The antibody Fv covers the C-terminal helical stretch of its target, along with a neighboring strand and loop, a surface where small hydrophobic patches sit among charged and polar side chains. The target is an HTH merR-type domain-containing protein from Gordoniaceae. Every structure and binding effect described here is computed, with nothing measured.

Target sequence: MTITNEPSTITAANASQFNLKPADVAAMFSVNPKTVARWSSAGLLQSIRTPGGHRRYRETDVVRLLNNRDDLPE

Starting Fv: VH: EVQLVESGGGLVQPGGSLRLSCAASEITIGDYRMRWVRQAPGKGLEWVSDIARSGSTRYADSVKGRFSISRDNSKNTMYLQMSDLRAEDTAVYYCARLEFGVHSQKSVWGQGTTVTVSS VL: DIQMTQSPASLSASVGDRVTISCQASQDILTLLNWYQHKPGRAPKLLIFDASKLQTGVPSRFSGSGSGTHFTLTISSLQPEDIATYYCLQTYSIPITFGGGTKVEIK

Here is the predicted structure of the unmutated complex.
Amino acid sequence: MTITNEPSTITAANASQFNLKPADVAAMFSVNPKTVARWSSAGLLQSIRTPGGHRRYRETDVVRLLNNRDDLPE
Amino acid sequence: EVQLVESGGGLVQPGGSLRLSCAASEITIGDYRMRWVRQAPGKGLEWVSDIARSGSTRYADSVKGRFSISRDNSKNTMYLQMSDLRAEDTAVYYCARLEFGVHSQKSVWGQGTTVTVSS
Amino acid sequence: DIQMTQSPASLSASVGDRVTISCQASQDILTLLNWYQHKPGRAPKLLIFDASKLQTGVPSRFSGSGSGTHFTLTISSLQPEDIATYYCLQTYSIPITFGGGTKVEIK
């Protein structure tokens, strides 16, 4: 196994930037929230979990993907 | 070690054509968005074109209609076909992978190939 | 298009000096800004991504900060091998655009 990807560091200072819900991201890309979950599981988006176990995504990371949306799997 | 090696640069007259190649090793170029970036003498870096994983292409306004990016996955090579070349196209041309995701990927640039457009 | 303005265009400093380079975006680009080091005849090298994150293998004397429209690259103690031109790059929108560069020299 080759480690070709290193995760972005999540610090206390940047954790508050993870303010987008899965539905917010899905709407931005016009896809099903399950598709967003697959992207997260594939390592294309980093997420944190709320105390209730719900995922949140970082706006900057989402905008980065929007700029290159045609690289994303369906 | 991932490497990108450009070739095909040279001296060409205005209005002429040239094809640049970017051969990759230890990376499958079809799995990533690949880009051409150039630097004119005494100037900064300028994005020229890229080709998505899907094969979709994008171009800077300054080169639209004159340049065509492509790739051949069987040769693991990306190309930039340049036509109707002008003096302002004189530059060092780099191929690069510049993508970052949740898991950061290493930025990879070639060493560059020089294109000179001169009468 | 998003214009990226770097300052200064060039600077000369002594080994051990703290060096700061600025990059200004013509609109809010969040933290979608990278810093590159470029030495003539060599491939450009990524130093900082996402405005402030240090790329693997880059010495810790390099740091980045900023968000929105104003960004800085700092070299805490300039070394002889840091002679290069430094570029910021915004990746917020197409066309992706570089700053004009800052040439760093040793006195």

Numbering runs sequentially along each chain. The parent sequence is the best design so far, and each variant is built from it and compared with it. At the start, the heavy chain holds the acidic end of the target's helical stretch, around Asp70 and Asp71, and reaches the Gly43 to Gln46 loop with CDR-H3. The light chain covers target Arg58 to Asn67.

Heavy-chain R33E changes a CDR-H1 arginine that hydrogen-bonds to target Asn68 and forms salt bridges with Asp70 and Asp71. The variant is predicted to bind far worse, and no reliable complex emerges. A carboxylate facing two aspartates probably turns attraction into repulsion.

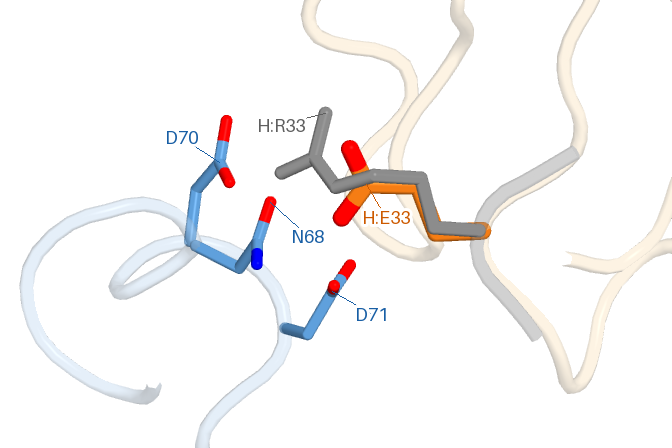
Heavy-chain R33E near target Asn68, Asp70 and Asp71, with the old side chain gray, the new one orange and target residues blue. In every panel, a dashed line is a polar contact in that particular model; the discussion ignores those that don't recur across predictions.

Heavy-chain R58E replaces a CDR-H2 arginine that hydrogen-bonds to target Asn68 and the backbone of Asn67. Its predicted binding is judged worse than that of the parent sequence. The glutamate finds no lasting partner, and heavy-chain Arg53 loses a bond to Asp71, although Ser54 gains a backbone bond to Asp70. Glutamate is shorter and cannot donate to a backbone carbonyl, which likely explains the drop.

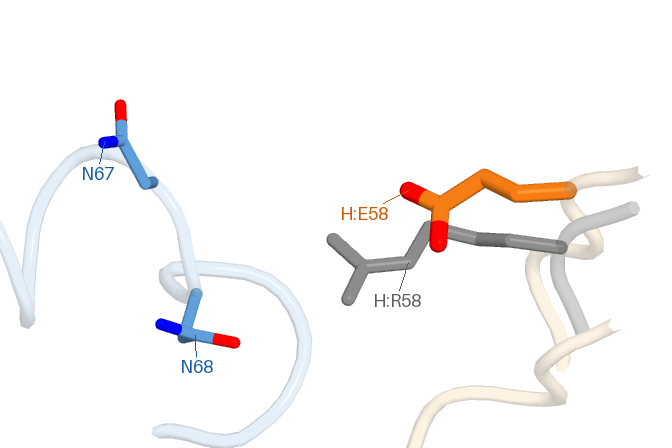
Heavy-chain R58E with target Asn67 and Asn68.

Heavy-chain V102R alters the CDR-H3 valine resting on target Gly43, Leu44, Leu45 and Gln46. I'd call it a loser for predicted binding. The arginine only grazes Gly43 and Gln46, and the light chain loses contacts with target Arg58 and Val63. A long, charged side chain seems a poor fit for this leucine-lined patch.

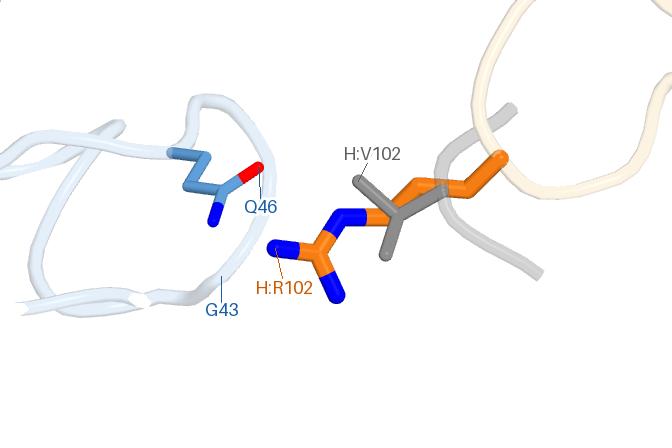
Heavy-chain V102R with target Gly43 and Gln46.

Heavy-chain S104Q lengthens a CDR-H3 residue that has no consistent contact with the target. The variant is expected to bind about as well, so the parent sequence stays. Glutamine brushes target Arg64 and Asn68, apparently too lightly to matter.

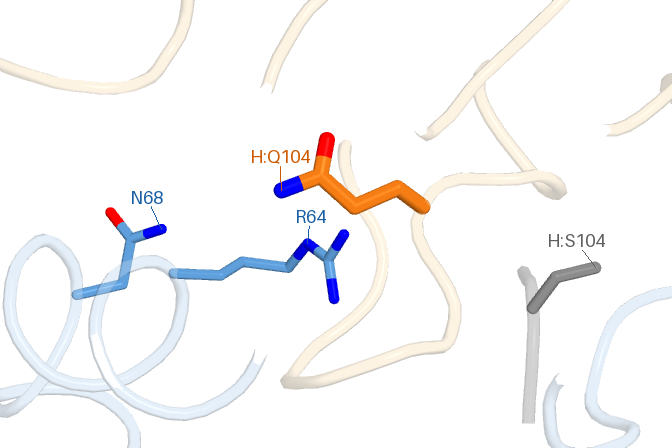
Heavy-chain S104Q with target Arg64 and Asn68.

In heavy-chain S54R + light-chain L32F, the original serine hydrogen-bonds to the backbone of target Asp70, and the leucine lies against Thr60, Val63 and Arg64. Computed binding comes out far worse, with no dependable binding mode. Both replacements are bulkier, so crowding is plausible, but either could be responsible.

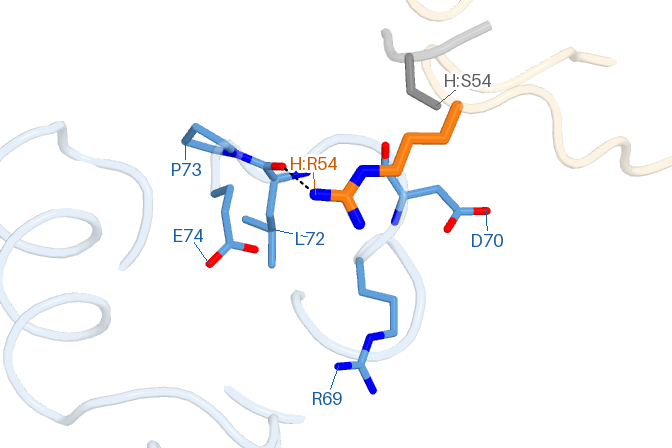
Heavy-chain S54R beside target Arg69, Asp70, Leu72, Pro73 and Glu74.

Light-chain D50S removes a CDR-L2 carboxylate that pairs with target Arg58 and Arg64 while sitting close to the like-charged Asp61. I'd call this a heavy loser in the predictions, and the complex cannot be placed with confidence. The two salt bridges seem to be worth much more than any relief from repulsion by Asp61.

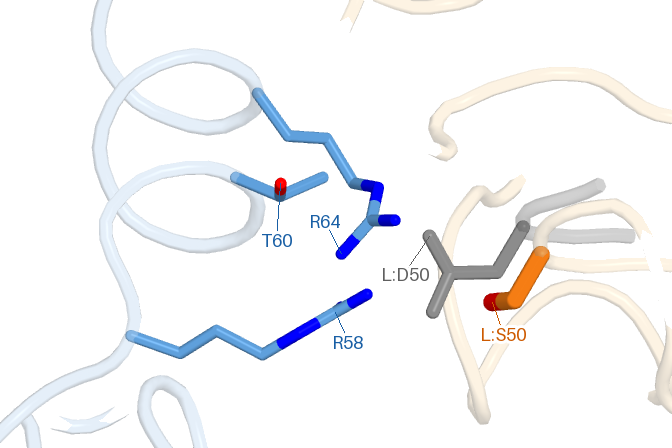
Light-chain D50S with target Arg58, Thr60 and Arg64.

Heavy-chain R53K exchanges one basic residue for another in CDR-H2, where the arginine leans on target Asp71 and shares backbone-mediated hydrogen bonds with it. The variant is predicted to bind better and becomes the parent sequence. Lysine makes the same contacts, so they don't explain the gain. It does preserve a positive charge beside the target's acidic end.

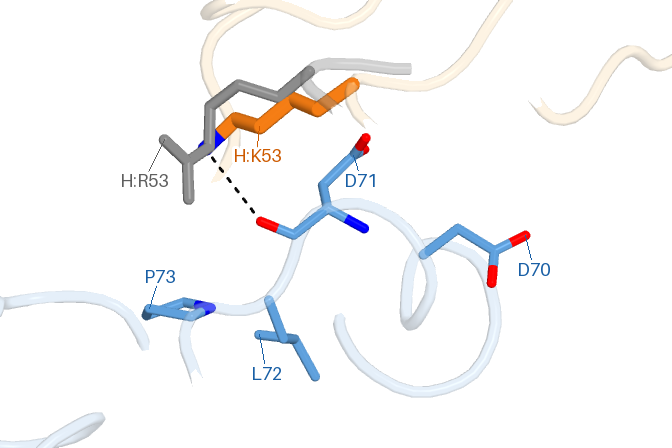
Heavy-chain R53K with target Asp70, Asp71, Leu72 and Pro73.

Heavy-chain S54G + light-chain Y92E changes a serine now resting against target Asp70 and a CDR-L3 tyrosine that covers Val63 and bonds to Asn67 through its backbone. Against the parent sequence, modelled binding is judged far worse, and no trustworthy pose results. Glycine may loosen CDR-H2, or glutamate may sit badly against a valine. The pair can't separate these explanations.

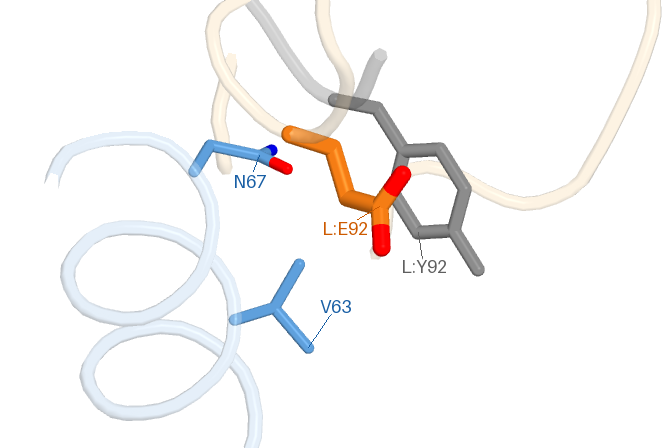
Light-chain Y92E with target Val63 and Asn67.

Heavy-chain F100V + K106T makes two substitutions in CDR-H3. The phenylalanine lies against target Leu44, Arg64, Leu65, Asn68, Asp71 and Leu72, while the lysine has no regular partner. I'd call the pair a winner for predicted binding, and both substitutions join R53K in the parent sequence.

The interface changes substantially. Heavy-chain Val100 meets the target's N-terminal tail, touching Met1, Thr2 and Ile3 and making backbone-to-backbone hydrogen bonds with Thr4 and Asn5. Heavy-chain Tyr32 picks up Thr4, while Ser54 lets go of Asp70, and Thr106 stays off the target. Valine favors an extended backbone and may help the loop pair with the tail, but neither substitution is tested alone, so the credit belongs to the pair.

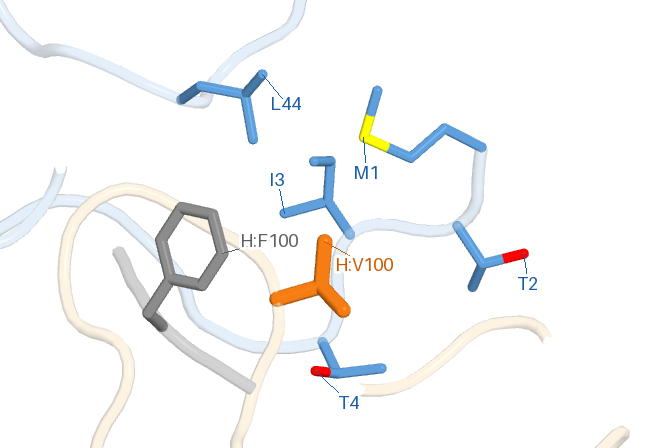
Heavy-chain F100V with target Met1, Thr2, Ile3, Thr4 and Leu44.

Light-chain Y92I puts a branched aliphatic residue in place of the tyrosine that touches target Val63 and Asn67. The variant is computed to bind far worse. Isoleucine keeps both contacts, so the local picture offers no explanation. Farther away, CDR-H3 gains contacts with target Leu44 and Arg64, but heavy-chain Tyr32 and Glu99 lose Thr4, and heavy-chain Arg58 loses Asn68. The tyrosine may help position the whole Fv.

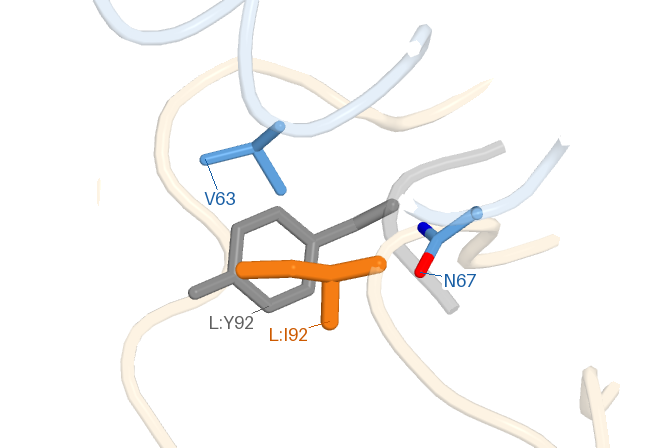
Light-chain Y92I with target Val63 and Asn67.

Heavy-chain V102Q + H103Q alters the middle of CDR-H3. In the current parent sequence, the valine nestles among target Pro7, Leu45, Gln46 and Asp61, with backbone bonds to Gly43 and Arg64, and the histidine hydrogen-bonds to Asn5, Ser8 and Arg64. Predicted binding is judged far worse. Gln102 still lies along Leu44 to Gln46, but Gln103 hardly reaches Asn5 and Arg64, and heavy-chain Val100 loses Thr2 and Ile3. Two flexible, polar side chains probably hold the tail less well, though their shares of the loss are unknown.

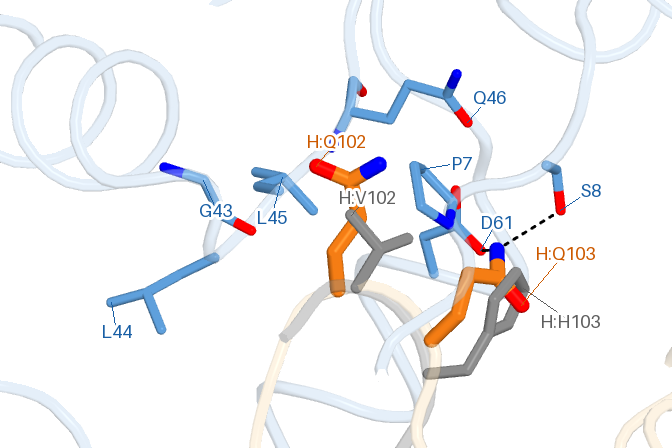
Heavy-chain V102Q + H103Q with target Pro7, Ser8, Gly43 to Gln46 and Asp61.

Light-chain T31H replaces the CDR-L1 threonine that hydrogen-bonds to target Arg58. I'd expect it to be a loser for binding by a wide margin, and the prediction yields no convincing complex. An imidazole may be too large to sit where the small hydroxyl meets that arginine.

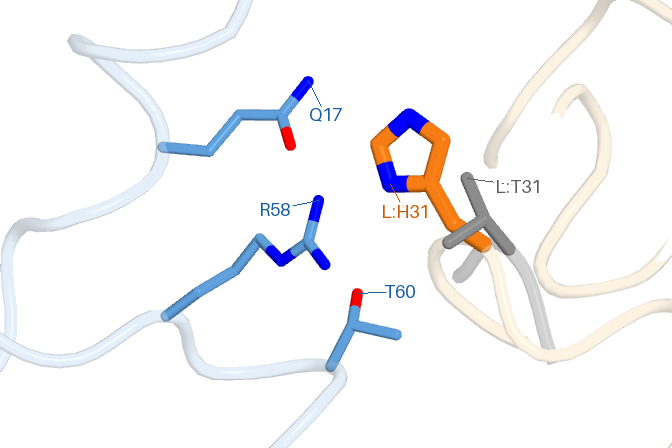
Light-chain T31H with target Gln17, Arg58 and Thr60.

Heavy-chain H103M + light-chain T91V changes the histidine bonded to target Asn5, Ser8 and Arg64, plus a CDR-L3 threonine whose backbone bonds to Asn67. The variant is predicted to bind far worse. Val91 keeps the backbone bond, whereas Met103 only rests on Pro7 and Ser8. Heavy-chain contacts with Thr4 and Asp70 also disappear. Losing the histidine's hydrogen bonds is a reasonable suspect, but T91V could contribute too.

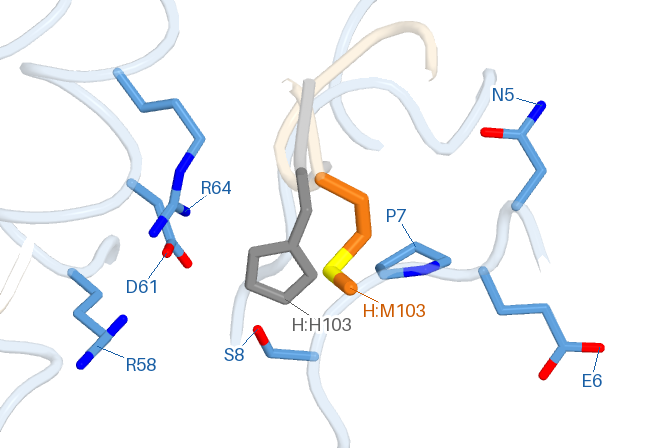
Heavy-chain H103M with target Asn5 to Ser8, Arg58, Asp61 and Arg64.

Heavy-chain R33N + E99K swaps out the arginine that engages target Asn68 and Asp71, and the CDR-H3 glutamate that hydrogen-bonds to Thr4. Its computed binding is judged far worse, with no credible arrangement of the complex. Asparagine cannot form the salt bridge, and lysine cannot accept a hydrogen bond as glutamate does, so either change might account for it.

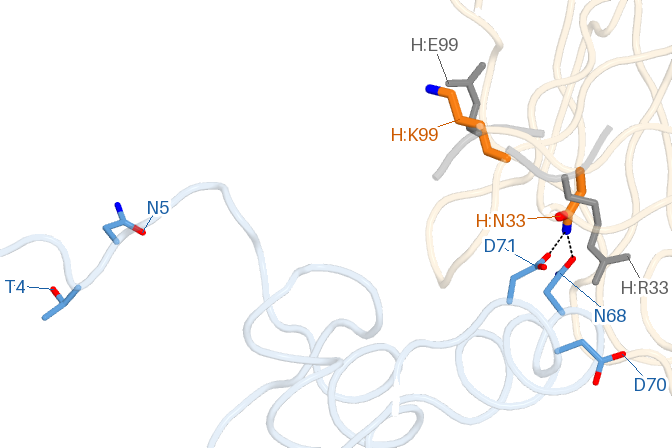
Heavy-chain R33N + E99K with target Thr4, Asn5, Asn68, Asp70 and Asp71.

Heavy-chain E99L + G101L replaces that same glutamate at target Thr4 and a glycine that skims Ile3, Asn5, Gly43 and Leu44. I'd call it a loser for modelled binding. The pose shifts, leaving Leu99 without a stable contact and Leu101 against Asp71 and Leu72, its backbone bonded to Arg64. Heavy-chain Val100 leaves Thr2 for Arg64 and Asn68. The loop seems to trade the tail for the helix, and the new contacts apparently don't make up the difference.

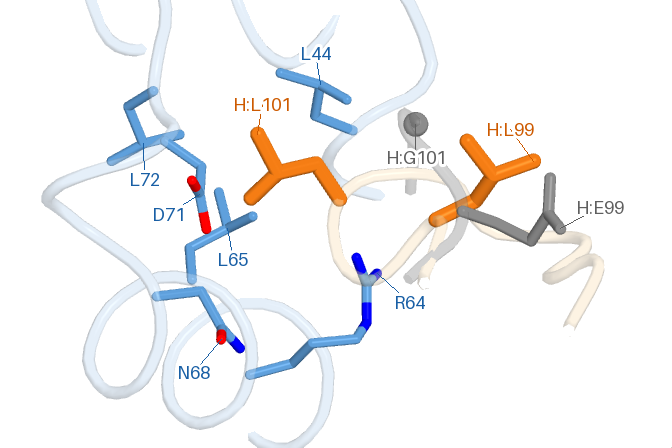
Heavy-chain E99L + G101L with target Leu44, Arg64, Leu65, Asn68, Asp71 and Leu72.

Heavy-chain E99F changes only the glutamate bonded to target Thr4. The variant is expected to bind far worse. Phenylalanine settles against Asn5, heavy-chain Tyr32 loses Thr4, and Val100 moves from Thr2 and Ile3 to Asn68 and Asp71. This suggests that the glutamate's hydrogen bond helps keep the tail in register, a job that lysine and leucine are also unsuited to.

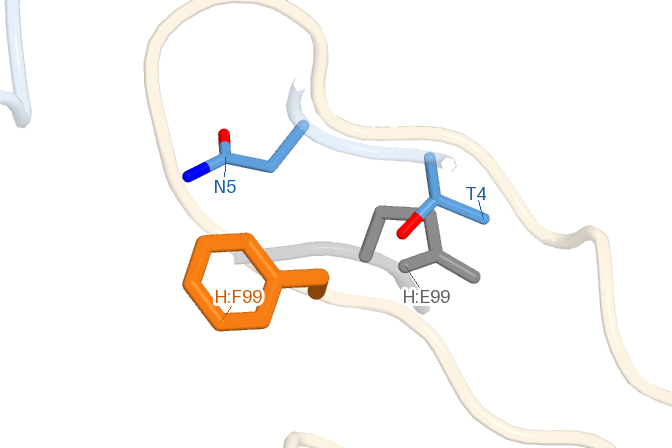
Heavy-chain E99F with target Thr4 and Asn5.

Heavy-chain H103Q + light-chain Y92M changes the histidine linking target Asn5, Ser8 and Arg64, and the tyrosine over Val63. Compared with the parent sequence, predicted binding is far worse. Met92 retains the contacts with Val63 and Asn67. Gln103 bonds to Ser8 and touches Asn5 but misses Arg64, and heavy-chain contacts with Thr2 and Thr4 are lost. Either substitution could be loosening the tail, since Y92I does something similar by itself.

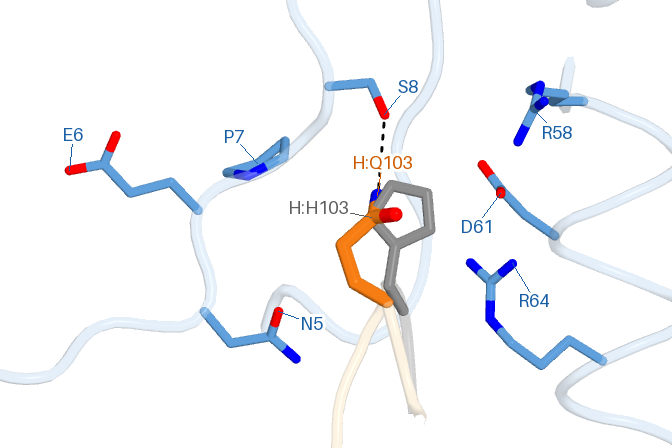
Heavy-chain H103Q with target Asn5 to Ser8, Arg58, Asp61 and Arg64.

The best design overall carries heavy-chain R53K + F100V + K106T and the original light chain. It is predicted to bind far better than the starting Fv, with a confidently modelled interface.

Final Fv: VH: EVQLVESGGGLVQPGGSLRLSCAASEITIGDYRMRWVRQAPGKGLEWVSDIAKSGSTRYADSVKGRFSISRDNSKNTMYLQMSDLRAEDTAVYYCARLEVGVHSQTSVWGQGTTVTVSS VL: DIQMTQSPASLSASVGDRVTISCQASQDILTLLNWYQHKPGRAPKLLIFDASKLQTGVPSRFSGSGSGTHFTLTISSLQPEDIATYYCLQTYSIPITFGGGTKVEIK

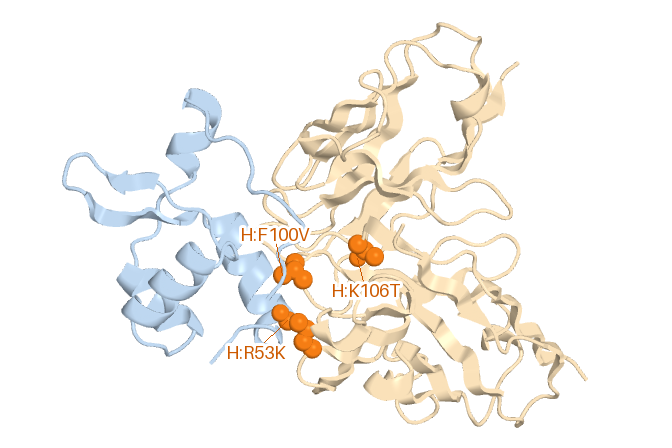
The whole final complex, with the target pale blue, the binder pale orange and the side chains that differ from the start as orange spheres.

For this target, the predictions favor matching charges on both sides of the site. The acidic end, around Asn68 to Asp71, is best met by heavy-chain Arg33, Lys53 and Arg58. Target Arg58 and Arg64 call for the carboxylate of light-chain Asp50, with the small hydroxyl of Thr31 alongside. Between them, light-chain Leu32 and Tyr92 cover Val63, and isoleucine fails to replace the tyrosine even with the same contacts.

The predictions also favor a CDR-H3 that pairs with the target's N-terminal tail. That arrangement uses heavy-chain Glu99 as a hydrogen-bond acceptor, compact valines at 100 and 102, and His103 to link the tail with Arg64, although positions 100 and 103 are only tested alongside other changes. They argue against acidic residues at heavy-chain 33 or 58, losing the charge at light-chain 50, bulk at light-chain 31, long polar side chains at heavy-chain 102, and hydrophobic swaps that give up the tail's hydrogen bonds.